The binder, a 126-residue nanobody, covered a patch on a cupin domain-containing protein from Bacillales, made up of a strand near the target's C-terminus and the loops around it. All structures were predicted, and every binding outcome was computed from them rather than measured.

Target sequence: MNNFAAVVTNSEIPVHKEDWGTLQWLISGRGGTSETMTIGRVTFNPGRGNPQHMHPNCTEVLHVVSGVIRHTLPGGEMVVMNPGDSIVIPQGVWHHAENMQDTEAVVMVVFDSAWRDTIGESVEMGQS

Starting nanobody: QVQLQESGGGLVQAGGSLRLSCAASGSISSKYFMGWYRQAPGKEREFVAGIFSSDKAVYADSVKGRFTISRDNAKNTVYLQMNSLKPEDTAVYYCAVFLLKPARGGSVYWIVDKYWGQGTQVTVSS

In silico complex, binder last:
Amino acid sequence: MNNFAAVVTNSEIPVHKEDWGTLQWLISGRGGTSETMTIGRVTFNPGRGNPQHMHPNCTEVLHVVSGVIRHTLPGGEMVVMNPGDSIVIPQGVWHHAENMQDTEAVVMVVFDSAWRDTIGESVEMGQS
Amino acid sequence: QVQLQESGGGLVQAGGSLRLSCAASGSISSKYFMGWYRQAPGKEREFVAGIFSSDKAVYADSVKGRFTISRDNAKNTVYLQMNSLKPEDTAVYYCAVFLLKPARGGSVYWIVDKYWGQGTQVTVSS
Repeated sequence: MNNFAAVVTNSEIPVHKEDWGTLQWLISGRGGTSETMTIGRVTFNPGRGNPQHMHPNCTEVLHVVSGVIRHTLPGGEMVVMNPGDSIVIPQGVWHHAENMQDTEAVVMVVFDSAWRDTIGESVEMGQS
Repeated sequence: QVQLQESGGGLVQAGGSLRLSCAASGSISSKYFMGWYRQAPGKEREFVAGIFSSDKAVYADSVKGRFTISRDNAKNTVYLQMNSLKPEDTAVYYCAVFLLKPARGGSVYWIVDKYWGQGTQVTVSS
């Protein structure tokens, strides 16, 4: 109710580092800046991708800002996405993205929930 | 190892109701997500509803207000009450159980194992 902020300054946004890239949650319930949505900025290191995962409680939109990625389609195929391209990932759909180039890729993600649940497929469990 | 047994599918007129159940047996961890996906002919499997072992229920937008998921914690059984059924709900409904390990610090979980039922047909005639 009183969580609206007029401007969220980028310097105030923590960077969460992963071995494949970074995540920043620009607008979120945890950040106190929305009760209804999450907006994130995700980077992919050259040649890296995030783990397969799904969001049981919300829909995701992914929009490519810079670089070129491959992203999961229904049926397990991957599609190339260029800057300016967007995809809708329905609730509960397993997906991931891969940066197939030797430069950083940057995407924005939007969720129709302020609090996104994430269930990740454990790649470590399938690798012996 | 977990085995799943679905029941409750069938043929129903539009506007009618069905109740699906999914009984899980075997070694089930304290953290899990259990629910249903569905697949209509020529379409990809899509999420319908699920419930965490904490009793947090989540629903796809297309079924909110019409379907209710519930859990019988004594029997490791999950129910999907499907009301106000539409022809678009026609599909094979698959029970799923994801055994989970929480990631540090939040609502992120990693799947330890996942199990699928054999599927039960739901047909809604107009």

Numbering runs sequentially along each chain, not by an antibody scheme. Swaps always refer to the binder, and each set was made on the working design, the best one up to that point.

At the start, binder F33, F52 and F98 lay against a hydrophobic patch formed by target M54, P56, W94 and I119. CDR3 made backbone hydrogen bonds with the strand at target T118 and G120, while framework residues met the loops around target P74 and Q91.

## Design 1

V58N + K101R + V108T changed CDR2 and CDR3. V58 had rested on target P56 and N57, K101 had no steady contact, and V108 grazed target T118. After these swaps, the predicted affinity was higher, and this became the working design.

N58 kept valine's partners, R101 formed no steady contact in this model, and T108 settled against target T118. Small polar side chains may suit these partly polar spots, though no swap was isolated.

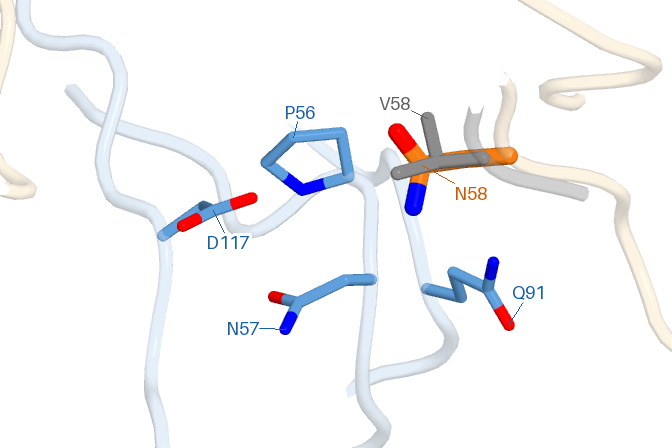
V58N near target P56, N57, Q91 and D117, with the old side chain gray, the new one orange and target residues blue. These views use one predicted model apiece and draw its polar contacts as dashes; the text counts only contacts that most of the models share.

## Design 2

K56Y + N58D + F98I replaced a salt bridge partner of target D117, the asparagine against target P56 and N57, and a ring on target M54 and W94. The variant was predicted to bind far less tightly than the working design.

It could not be placed reliably on the target. Trading a positive charge for a negative one near an acidic residue could be responsible, as could losing the ring.

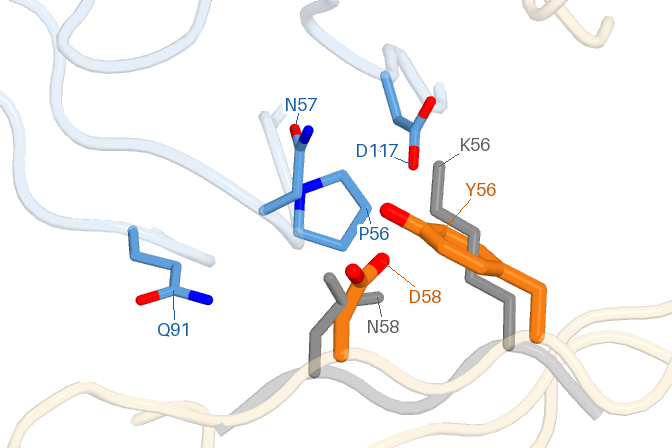
N58D and K56Y with target P56, N57, Q91 and D117.

## Design 3

L100F + S107Y + I111V all fell in CDR3. L100 had touched target I119, and S107 had hydrogen-bonded to the backbone of target R116 and T118. I111 had contacted target W94, I119 and G120. In this variant, the modelled interaction was greatly strengthened, making it the working design.

F100 stayed on target I119, and Y107 traded serine's bonds for contact with target R30. V111 kept the backbone bond to target G120 and reached M125, while binder K114 gained contact with target W94. The smaller valine may have let the loop settle better, but the credit cannot be divided.

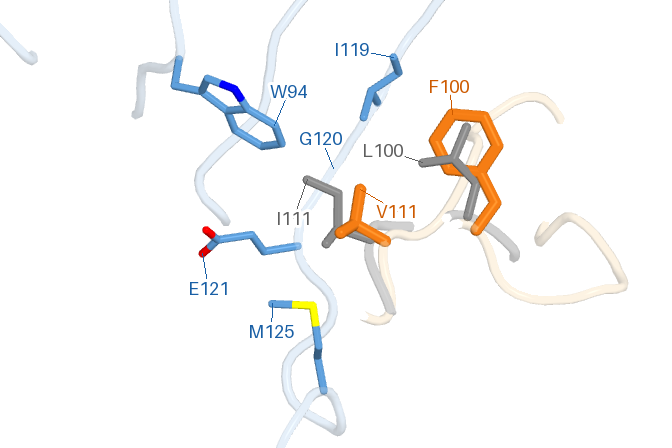
I111V and L100F with target W94, I119, G120, E121 and M125.

## Design 4

F100L + T108S + Y109L reduced three side chains along the target strand. F100 and Y109 had contacted target I119, and T108 had met target T118. After the swaps, the computed affinity was lower.

L100 still touched target I119, and S108 bonded to the backbone of target G126. L109 kept its backbone bonds to target T118 and G120 but left I119, and binder W110 lost contact with target G120 and E121. Thinner side-chain coverage of the strand probably hurt.

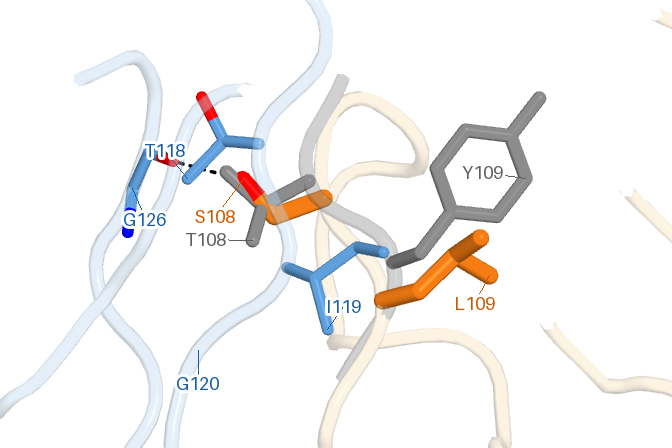
Y109L and T108S with target T118, I119, G120 and G126.

## Design 5

F33M + T108I replaced the CDR1 ring on target P56 and I119 and the threonine on target T118. The models suggested that this variant may well bind about as tightly as the working design, which was retained.

M33 only brushed target M54 and P56. I108 contacted target D117 and I119 and took over the backbone bond to T118 from binder Y109. Gains and losses may have cancelled.

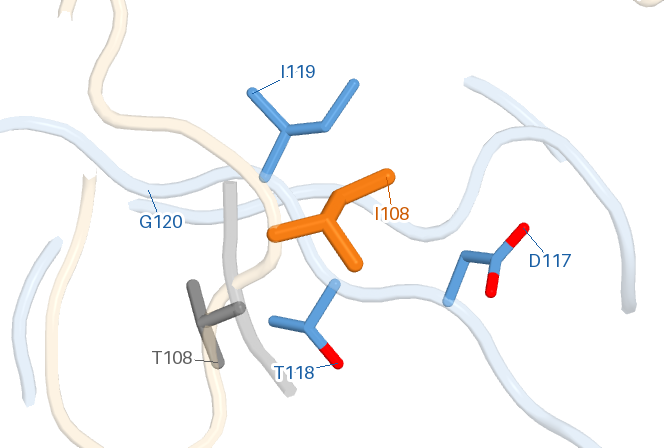
T108I with target D117, T118, I119 and G120.

## Design 6

Y107G + K114F removed the ring against target R30 and a lysine that lay on target W94 and formed a salt bridge with E121. In this variant, the predicted interaction was greatly weakened.

The binder shifted, and neither new residue held a steady contact. Lysine offers both a hydrocarbon stem for the tryptophan and a charge for the glutamate, so its loss was a plausible cause.

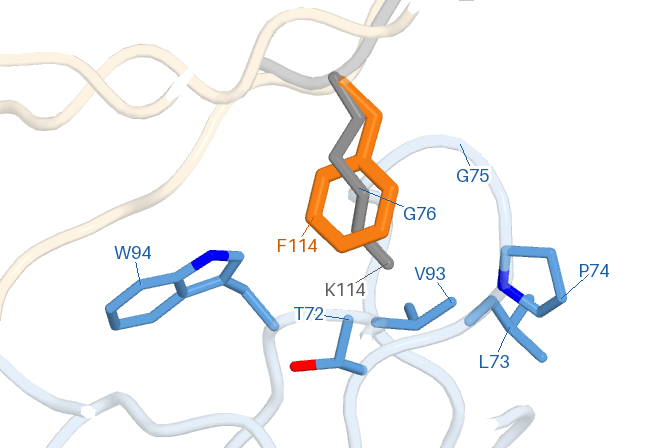
K114F, with the old binder overlaid on this design's pose, near target T72 to G76, V93 and W94.

## Design 7

F98L + Y107W + Y109R exchanged three CDR3 aromatics, which had touched target W94, R30 and I119, respectively. Y109 also bonded to the strand's backbone. After these swaps, the predicted affinity was much lower.

No dependable binding position emerged. As in design 2, the ring at binder position 98 was gone, though arginine may also have been a poor neighbour for hydrophobic target I119.

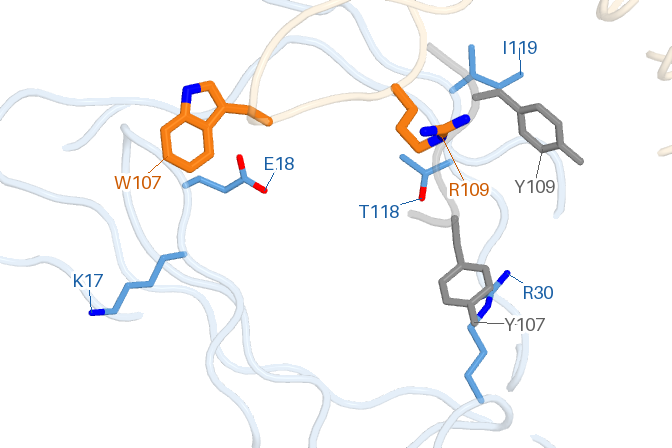
Y107W and Y109R, overlaid on the working design's pose, with target K17, E18, R30, T118 and I119.

## Design 8

T108Q + V111S altered the threonine on target T118 and the valine against target G120 and M125. This variant was expected to bind less tightly than the working design.

The pose moved, leaving Q108 only faintly touching target S122 and V123, and S111 grazing E121. Backbone bonds from binder 111 to target G120 and from binder Y109 to target T118 disappeared. Serine favours strand geometry less than valine does, which may have loosened the pairing.

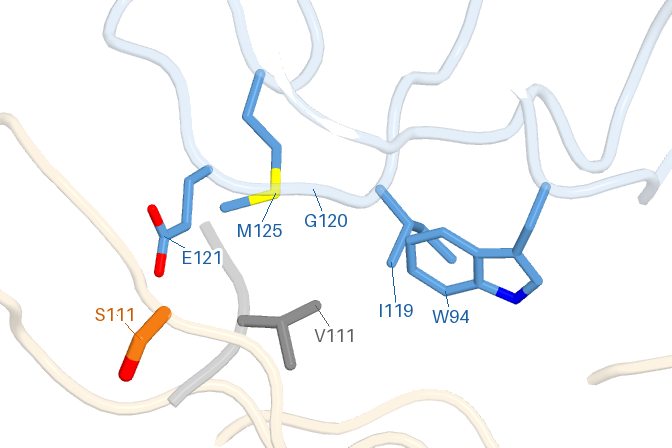
V111S with target W94, I119, G120, E121 and M125.

## Design 9

N58D + T108I + V112T changed residues that had met target P56 and N57, met T118, and skimmed M125, respectively. In this variant, the computed interaction was much weaker.

The binder slid until D58 lay loosely by target I119 and G120, and neither I108 nor T112 held a contact. T108I had been tolerated in design 5, whereas N58D had also featured in design 2. Suspicion therefore fell on the new negative charge, although V112T could have contributed.

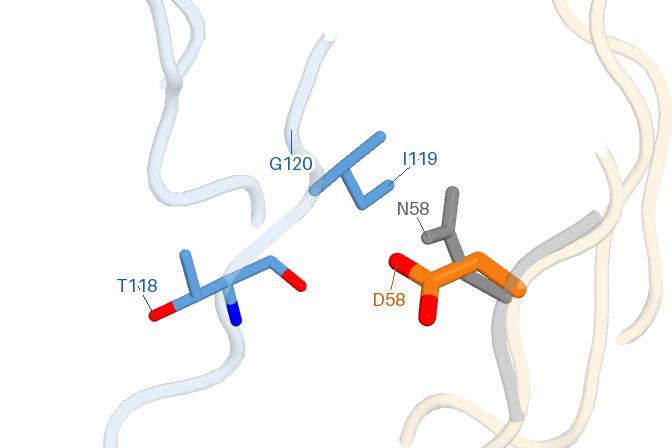
N58D, with the old binder overlaid on this design's pose, near target T118, I119 and G120.

## Design 10

F33I + N58W + Y107W replaced the ring on target P56 and I119, the asparagine by target P56 and N57, and the tyrosine on target R30. After these swaps, the modelled affinity fell steeply.

The prediction gave no trustworthy complex. Tryptophan may have been too bulky at either position, and isoleucine may have covered the hydrophobic patch poorly.

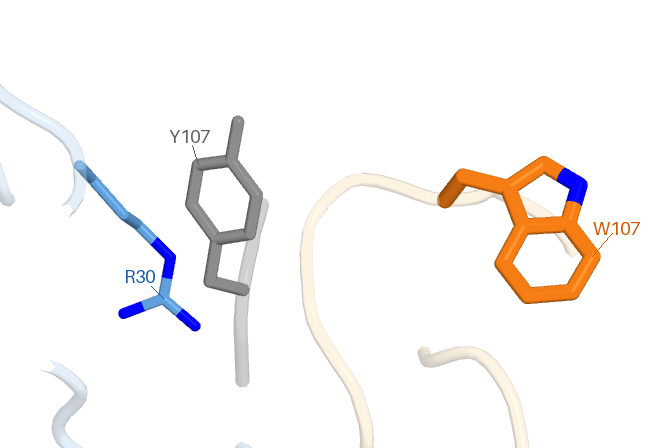
Y107W, overlaid on the working design's pose, beside target R30.

## Design 11

F100L + Y109W changed two rings that touched target I119. By the prediction, this variant may well bind as tightly as the working design, which stayed in place.

Both new residues contacted target I119, and W109 kept the backbone bonds to T118 and G120. Since F100L was tolerated here, the loss in design 4 more likely came from Y109L or T108S, consistent with a preference for a ring at 109.

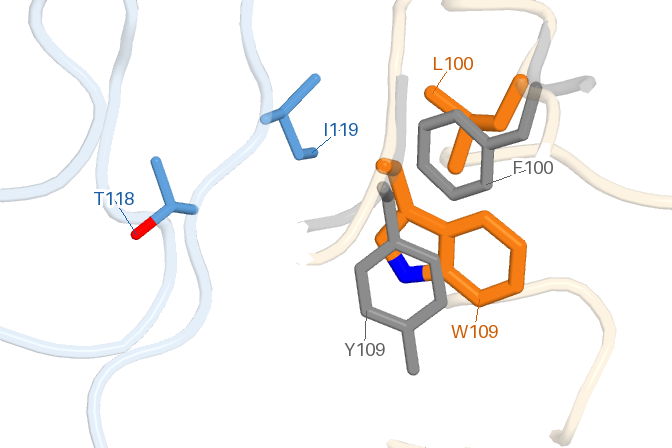
Y109W and F100L with target T118 and I119.

## Design 12

F100W + R101L enlarged the ring on target I119 and removed an arginine that, in the working design, hydrogen-bonded to target S122 and formed a salt bridge with E124. In this variant, the predicted interaction was sharply weakened.

W100 reached target M125 as well as I119, and L101 had no steady partner. The binder shifted, and its T108 and Y109 lost their hold on target T118. The larger ring may have pushed the loop out of place.

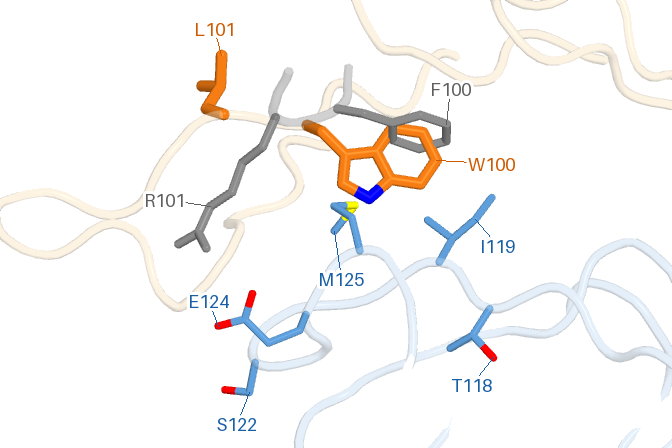
F100W and R101L with target T118, I119, S122, E124 and M125.

## Design 13

N58P + Y59L + W110S affected the contact with target P56 and N57, a backbone hydrogen bond to target Q91, and the ring spanning target G120 to S122. After these swaps, the computed affinity was far lower.

The binder's placement was too uncertain to interpret. Serine cannot cover the area that tryptophan does, and proline may have distorted the CDR2 backbone.

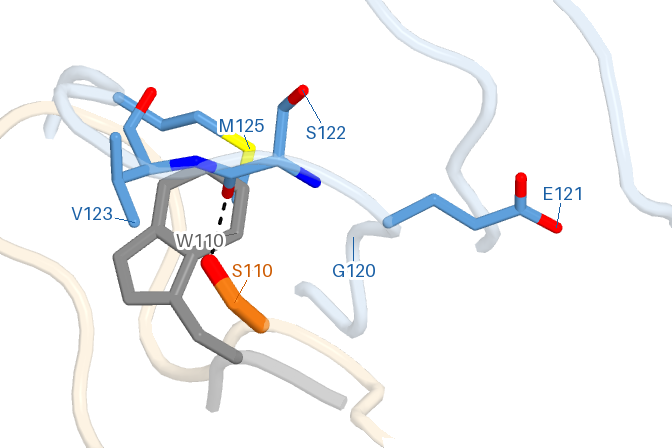
W110S with target G120 to V123 and M125.

## Design 14

R101L + Y107G removed the arginine bonded to target S122 and E124 and the tyrosine against target R30. This variant was predicted to bind more tightly, and it became the working design.

L101 only skimmed target S122, and G107 lay lightly by R30 and T118. Binder F33 and F98 both regained target M54, perhaps because a less bulky loop seated better. Both swaps had appeared in much poorer designs, so this result pointed to K114F in design 6 and F100W in design 12 as the likelier causes.

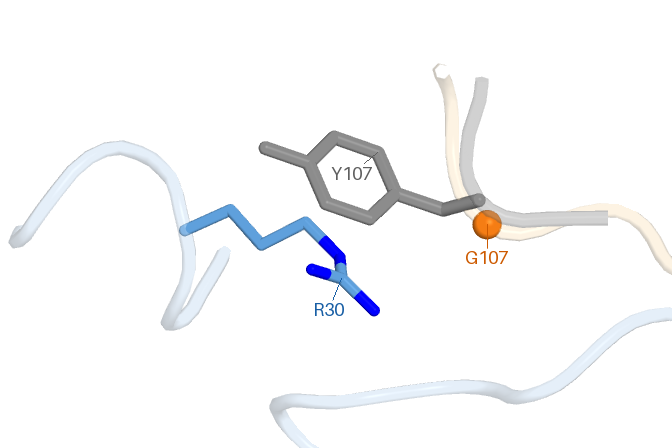
Y107G beside target R30.

## Design 15

F100I + V111Y + Y115N replaced the ring on target I119, the valine bonded through its backbone to target G120 and S122, and a tyrosine with no steady contact. In this variant, the modelled interaction was greatly weakened.

Y111 kept backbone bonds to both partners and touched target W94 and E121. However, I100 and binder Y109 both left target I119, and N115 touched nothing steadily. Poorer coverage of I119 by these residues may have outweighed the new contacts.

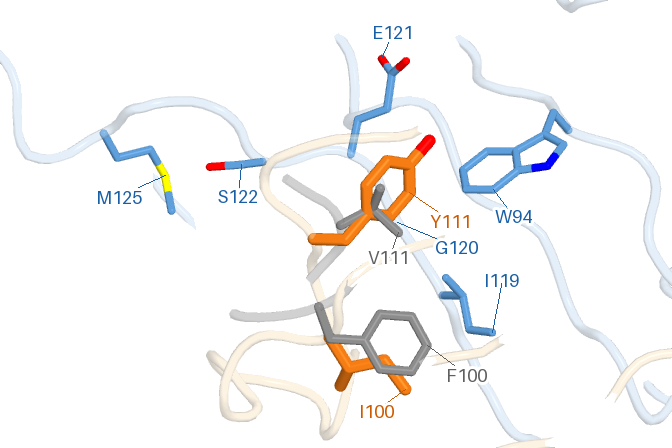
V111Y and F100I with target W94, I119 to S122 and M125.

## Design 16

F98I + T108H + V111H changed the ring on target M54 and W94, the threonine on target T118, and the valine paired with target G120 and S122. After these swaps, the predicted affinity dropped a long way.

No credible arrangement was found, as in the earlier designs lacking F98. The histidines may also have crowded the strand.

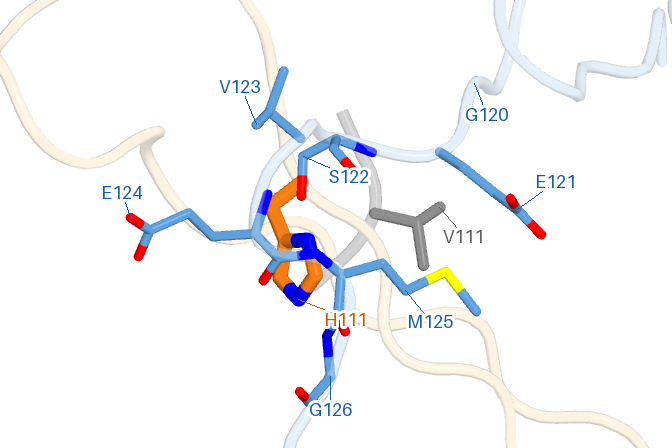
V111H, overlaid on the working design's pose, with target G120 to G126.

## Design 17

F52L + L101G + D113A shrank the CDR2 ring on target P56 and I119, along with residues that grazed target S122 (L101) and G126 and Q127 (D113). This variant was expected to bind less tightly than the working design.

L52 merely brushed target I119, G101 had no steady contact, and A113 skimmed target M125. Binder F33 also left target P56, so uncovering that proline was a likely cost.

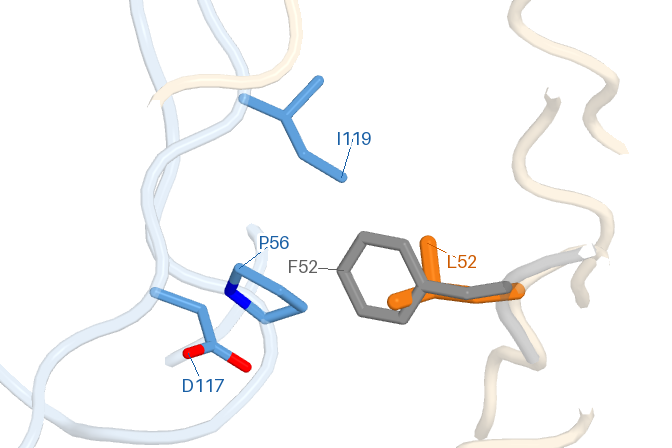
F52L with target P56, D117 and I119.

## What the predictions favor

Design 14 was the best overall, with a confidently modelled interface and far stronger predicted binding than the start. It carried V58N + L100F + K101L + S107G + V108T + I111V.

Final sequence: QVQLQESGGGLVQAGGSLRLSCAASGSISSKYFMGWYRQAPGKEREFVAGIFSSDKANYADSVKGRFTISRDNAKNTVYLQMNSLKPEDTAVYYCAVFLFLPARGGGTYWVVDKYWGQGTQVTVSS

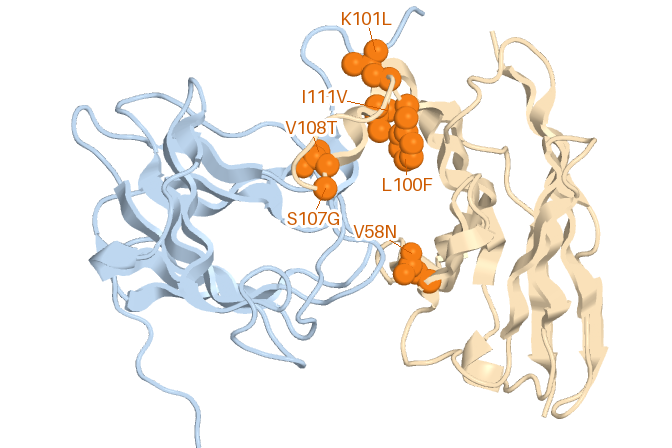
The whole final complex, with the target pale blue, the binder pale orange and side chains that differ from the start as orange spheres.

The predictions favored aromatic cover over target M54, P56, W94 and I119, supplied by binder F33, F52 and F98, although methionine was tolerated at 33. They also favored CDR3 pairing with the backbone of target T118, G120 and S122, with tyrosine or tryptophan at binder 109, tryptophan at 110 and a compact valine at 111. Phenylalanine or leucine suited binder 100, and threonine or isoleucine suited 108.

Around this core, the best design kept binder K114 against target W94 and E121, K56 paired with target D117, a small neutral residue at 58, and the framework contacts near target P74 and Q91. The contacts with target R30 and E124 appeared dispensable.

Although swaps were never tested singly, the predictions argued against removing F98 or K114, placing aspartate at 58 or tryptophan at 100 or 107, and putting polar or bulky residues at 111.